# Side-chain changes in a nanobody against a Marinilactibacillus PTS EIIA protein

A histidine on a strand, set among helices and loops, marks this site on the target, a PTS EIIA type-2 domain-containing protein from Marinilactibacillus. The binder is a 126-residue nanobody, numbered sequentially rather than by an antibody scheme. All structures and effects on binding are computed, not measured.

Target sequence: MERDGTKALRKYVEVSFSNFNTDKMKLIEEIAEVISIWLDNESDAQTIAKGIKEREALSTTGFGNGFAIPHGKIEGLESPILAVFKLEKEVEWDSLDDEAITQLFIILVPVDEAQDTHLALLSTLSYHLMDEEVQRKINEITENEEMNRFIEMIFKKGR

Starting nanobody: QVQLVESGGGLVQAGGSLRLSCAASGRILSTDVIGWFRQAPGKEREIVGAIIWSGVSAYYADSVRGRVTISRDYAQNTVYLQMNSLKPEDTAVYYCAAMSLAVFLSQEGLDENAYWGQGTQVTVSS

That histidine, H71, joins target R55 in hydrogen bonding to the backbone of binder L105 in CDR3. Binder L101 and F104 cover hydrophobic surface nearby, while CDR2 lies along the target's D94–D98 loop. Each mutant is made from the best design so far.

## L105V and E108I

According to the prediction, this mutant binds worse than the starting design. Valine keeps the backbone hydrogen bonds but shifts from target T61 to I69. Isoleucine, also in CDR3, trades a salt bridge with target K73 for packing against Q115, H118 and L119. The new contacts apparently do not repay the losses, and neither change is kept.

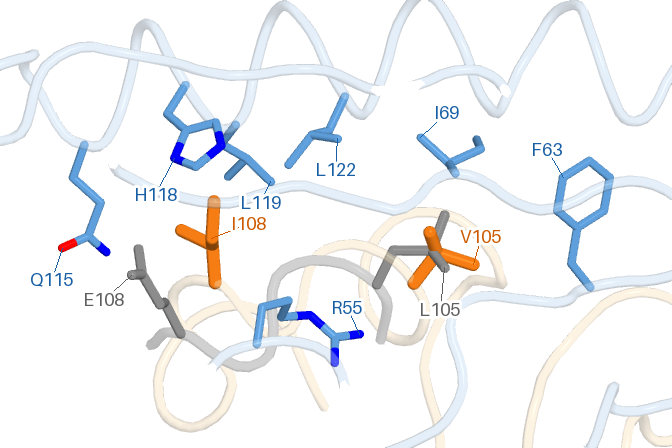
L105V and E108I, with old side chains gray, new ones orange and target residues, including I69, Q115 and H118, blue. Only one of the repeated predictions is pictured each time, with dashes for its possible hydrogen bonds; the discussion ignores those that don't recur across predictions.

## Q107N and G109Q

For this CDR3 pair, predicted binding holds about steady. The shorter asparagine still rests on target R55 and L58 but loses the hydrogen bond to S59, while the new glutamine forms one with target Q115. Loss and gain may cancel, and the starting design stays.

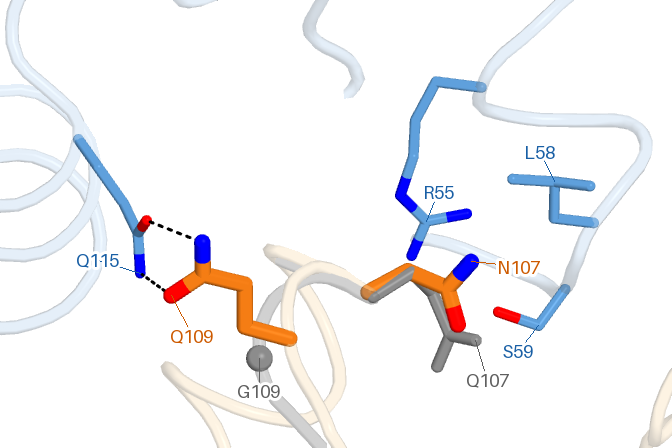
Q107N and G109Q beside target R55, L58, S59 and Q115.

## L105F and S106H

The binder carrying L105F and S106H is predicted to fall far short of the best design so far. The original serine only grazes target R55, H71, L119 and L122. Two adjacent rings might crowd this spot, but the mutant cannot be placed reliably, so its contacts are unknown.

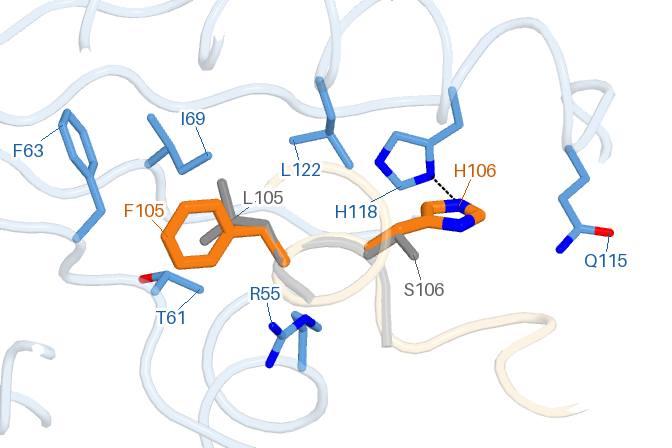
L105F and S106H with target R55, T61, F63 and L122.

## L105A and G109I

This mutant is expected to bind much less tightly than the best design so far. Alanine removes most of the side chain that meets target T61, and isoleucine replaces a flexible glycine near target Q115. Either could unsettle CDR3, though there is no dependable structure to confirm it.

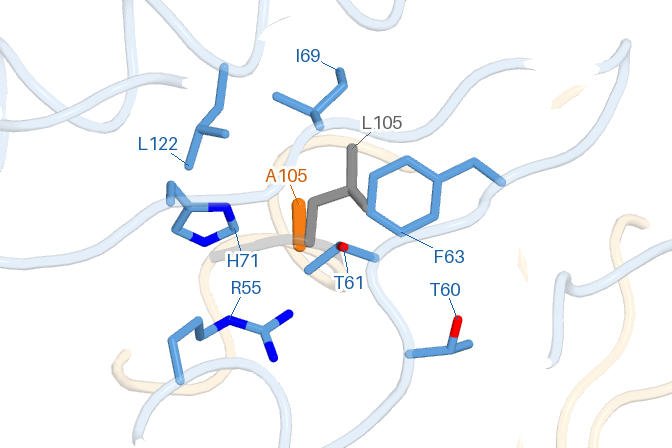
L105A among target R55, T61, I69 and H71.

## L101M and L105F

Relative to the best design so far, these changes sharply lower predicted affinity. Methionine stays against target F63 and M130 but leaves S126. Phenylalanine keeps the backbone hydrogen bonds and spreads beyond target T61 to T60, G62, F63, I69 and L96. The contacts do not readily explain the drop, and broader contact need not mean a better fit.

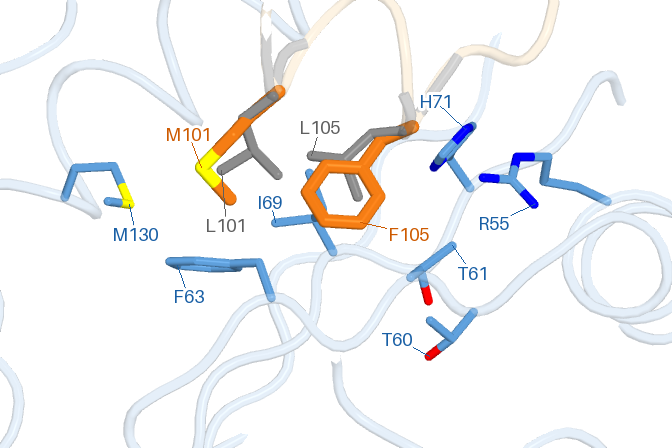
L101M and L105F with target T61, F63, I69 and M130.

## F104W and S106G

Together, F104W and S106G greatly weaken the modelled interaction. Tryptophan retains the packing on target S59 and L96 and adds hydrogen bonds involving R55 and T60. Glycine gives up a light touch on target L119, and binder Y59 leaves target S59. A looser CDR3 or a displaced neighbor could be responsible, but the contacts do not settle it.

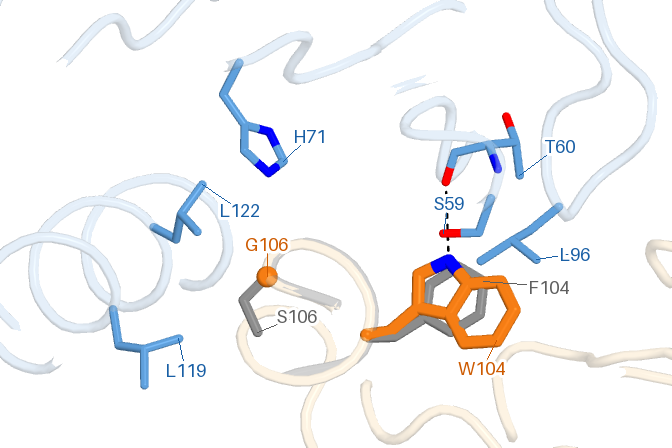
F104W and S106G near target S59, T60, H71 and L96.

## T31S and A102D

By the prediction, this mutant binds much like the best design so far. In CDR3, aspartate adds a hydrogen bond to the existing contact with target S123 and forms a salt bridge with R159. In CDR1, the smaller serine nearly loses target M130, perhaps offsetting those gains. The pair is not carried forward.

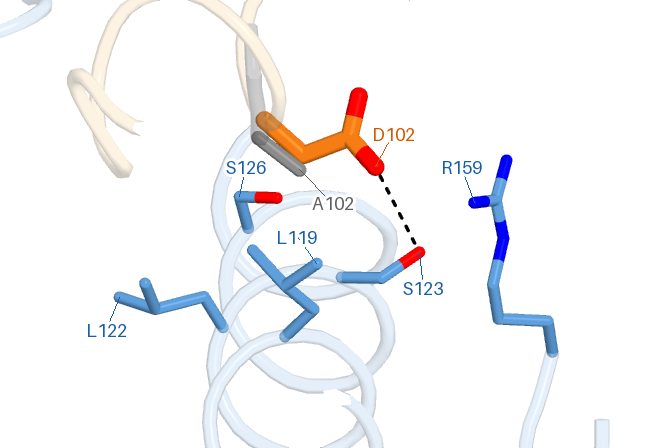
A102D with target S123, S126 and R159.

## S57K and L105I

The result for S57K with L105I is that predicted binding deteriorates. The CDR2 lysine lies against target D97 and D98 without forming a salt bridge, and serine's hydrogen bond to the D97 backbone disappears. Isoleucine preserves leucine's contacts and adds target I69. The cost may lie in the missing bond or in isoleucine's branching close to the backbone.

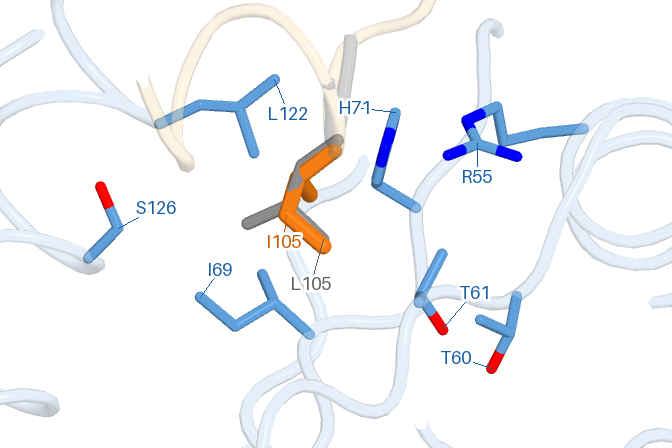
L105I among target R55, T61, I69 and H71.

## F104H and E108L

With F104H and E108L, the binder heavily underperforms the best design so far in computed binding. No trustworthy arrangement of the complex emerges. Histidine makes the ring that meets target S59 and L96 smaller and more polar, and leucine cannot pair with target K73, so both plausibly contribute.

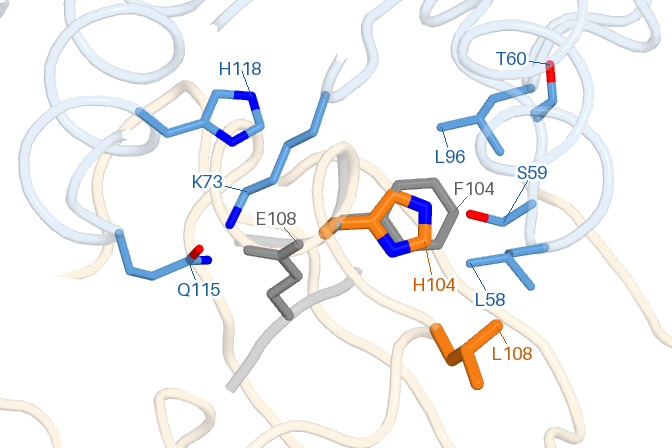
F104H and E108L with target S59, K73 and L96.

## I52L and L101F

This mutant is expected to bind about as well as the best design so far. In CDR2, leucine touches target L96 and M130 just as isoleucine does. Phenylalanine keeps target F63, S126 and M130 and also reaches L96. This largely hydrophobic patch seems to accept some alternative shapes, but the starting design is retained.

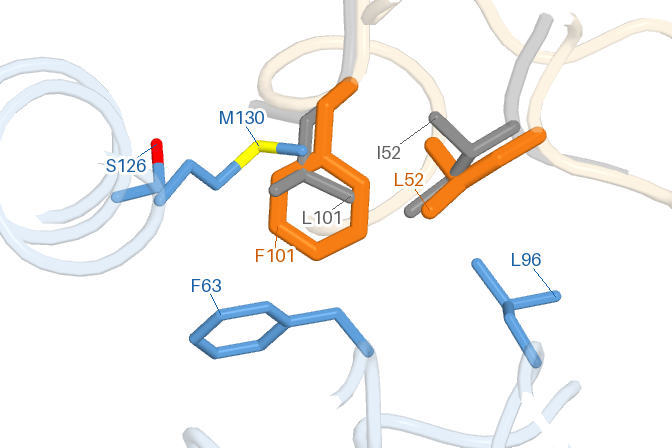
I52L and L101F against target F63, L96, S126 and M130.

## L101G and F104W

Against the same baseline, L101G with F104W lowers predicted affinity steeply. Glycine deletes the side chain covering target F63, S126 and M130, while tryptophan enlarges the ring beside target L96. Lost hydrophobic cover is a reasonable suspect, but the binder's placement is uncertain, and F104W also fares poorly with S106G.

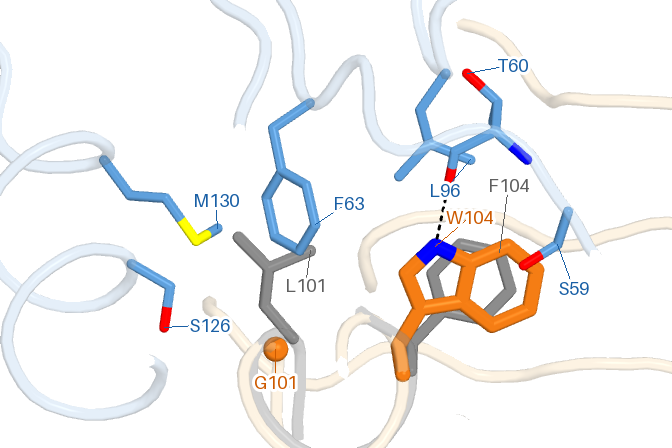
L101G and F104W with target S59, F63, L96 and M130.

## S57V and L105F

This pair markedly weakens the predicted interaction and yields no reliable structure. Valine lacks the hydroxyl with which serine bonds to the backbone of target D97. L105F has now accompanied a large loss with three different partners, suggesting that the ring suits this position poorly, although it is never tested alone.

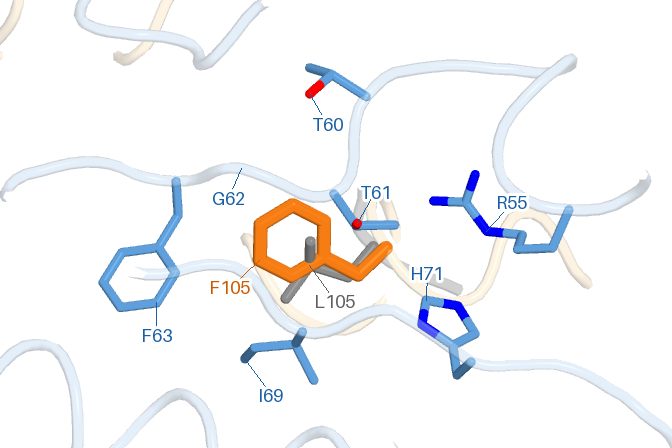
L105F among target R55, T61, F63 and H71.

## A58G and Q107M

The prediction has this mutant binding better than the best design so far. In CDR2, alanine only brushes target S95 and L96, whereas glycine makes a backbone-to-backbone hydrogen bond with L96. Methionine gives up glutamine's hydrogen bond to target S59 but lies along R55, L58 and S59. Binder F104 gains contact with target T60, while binder S57 stops packing against target D97.

Glycine may let the backbones approach, and methionine may suit the nonpolar surface of target L58 and the stem of R55. Neither can be credited separately, and both are carried forward.

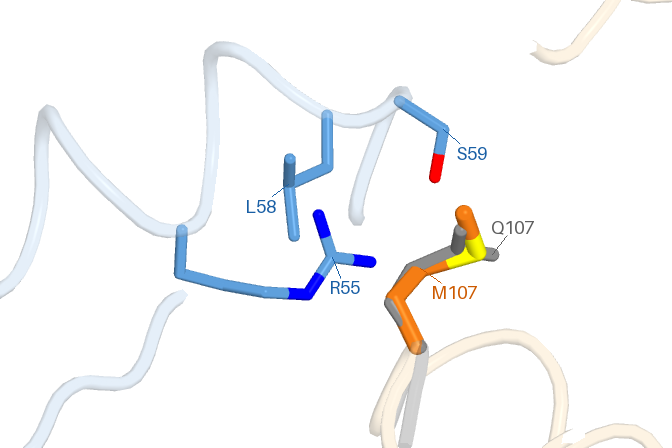
Q107M beside target R55, L58 and S59.

## A50I and G58Y

For these CDR2 changes, predicted binding deteriorates severely from the new best design. Isoleucine turns a marginal contact with target L96 into packing, and tyrosine keeps the backbone bond to it. However, binder S57 loses its hydrogen bond to target D97, and binder Y59 leaves target S59 and D94. The added bulk appears to disturb its neighbors.

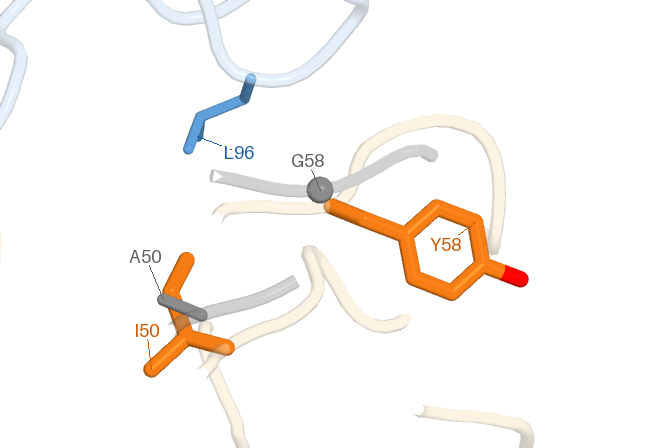
A50I and G58Y next to target L96.

## I52L and N113L

The binder carrying I52L and N113L outperforms the best design so far in predicted binding. In this background binder I52 meets only target L96, and leucine reaches M130 as well. CDR3 position 113 merely skims target Q115 and L119 before and after. Better hydrophobic cover is a possible explanation, but I52L brings no gain in its earlier pairing with L101F, so the credit is unresolved. Both changes are kept.

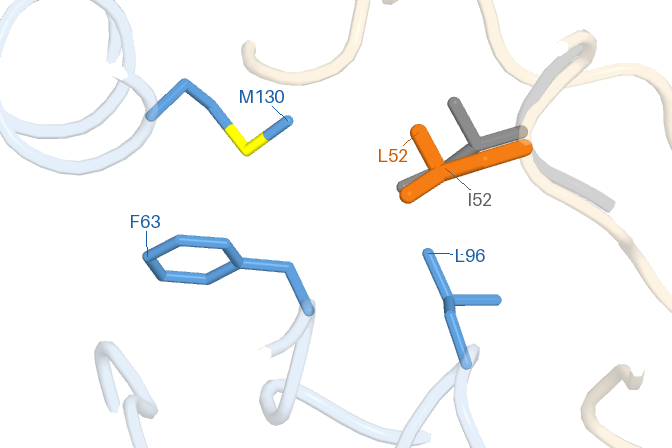
I52L with target F63, L96 and M130.

## G58W and S106D

This mutant is expected to bind far less tightly than the updated best design. Tryptophan loses glycine's backbone hydrogen bond and scarcely reaches target L96. Aspartate presses against target L119 and L122, which serine only grazes. A charge against leucines probably adds to the cost of the missing bond.

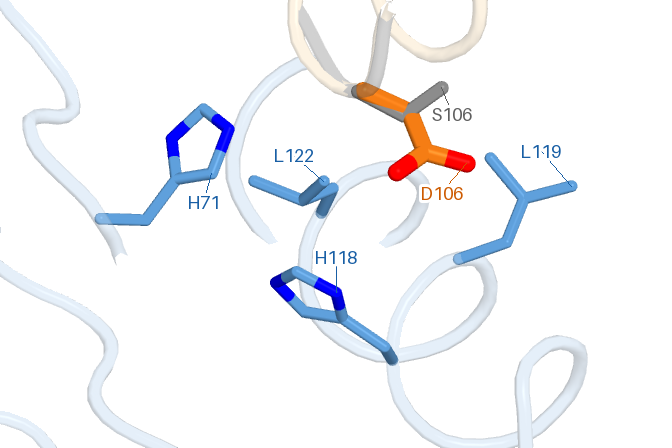
S106D near target H71, H118, L119 and L122.

## T31S and L105R

Compared with the best design so far, T31S with L105R greatly lowers predicted affinity, and the complex is too uncertain to assign contacts. Serine trims the side chain resting on target M130, but that change is tolerated alongside A102D. Suspicion therefore falls on arginine, which would bring a long, positive side chain close to target R55.

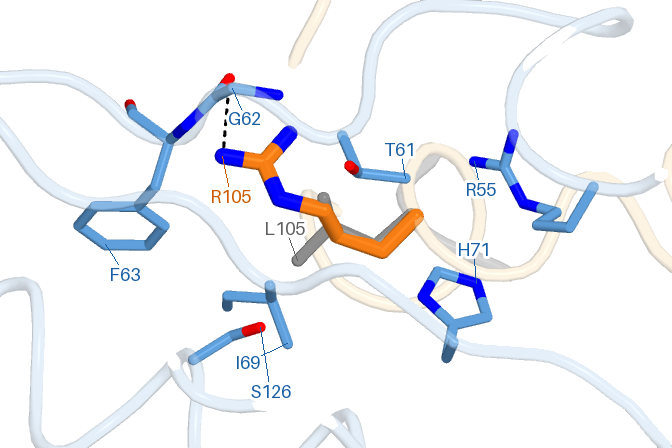
L105R among target R55, T61, F63 and H71.

## The resulting design and the target's preferences

The best design overall carries I52L, A58G, Q107M and N113L. It is predicted to bind far better than the starting nanobody, and its interface is modelled with confidence.

Final sequence: QVQLVESGGGLVQAGGSLRLSCAASGRILSTDVIGWFRQAPGKEREIVGAILWSGVSGYYADSVRGRVTISRDYAQNTVYLQMNSLKPEDTAVYYCAAMSLAVFLSMEGLDELAYWGQGTQVTVSS

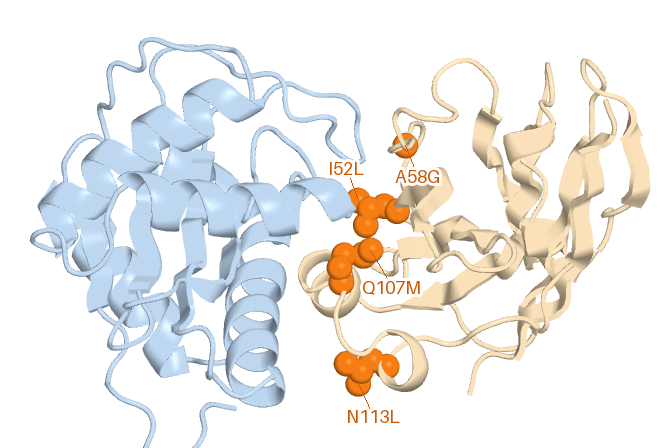
The final complex, with the target pale blue, the binder pale orange and side chains that differ from the start as orange spheres.

Because all changes come in pairs, preferences at single positions are inferences. In CDR3, the predictions favor leucine at 105, its backbone bonded to target R55 and H71 and its side chain against T61. Around it they favor leucine or possibly phenylalanine at 101 over target F63 and M130, phenylalanine at 104 on target S59 and L96, and a small, neutral serine at 106. Methionine suits 107, along target R55 and L58, and glutamate at 108 pairs with target K73.

In CDR2, the predictions favor a close fit to the target loop around L96, with leucine at 52 for packing and with serine at 57 and glycine at 58 for hydrogen bonds to the target backbone. Binder Y59 and the framework salt bridge from R65 to target D94 complete this side.

They disfavor every replacement tried for binder L105 or F104, large rings at 58, glycine at 101, a charge at 106, and loss of the polar partners at 57 and 108. Extra contacts alone are a poor guide here, since the site appears to reward hydrophobic side chains of fitting size that leave the backbone hydrogen bonds in place.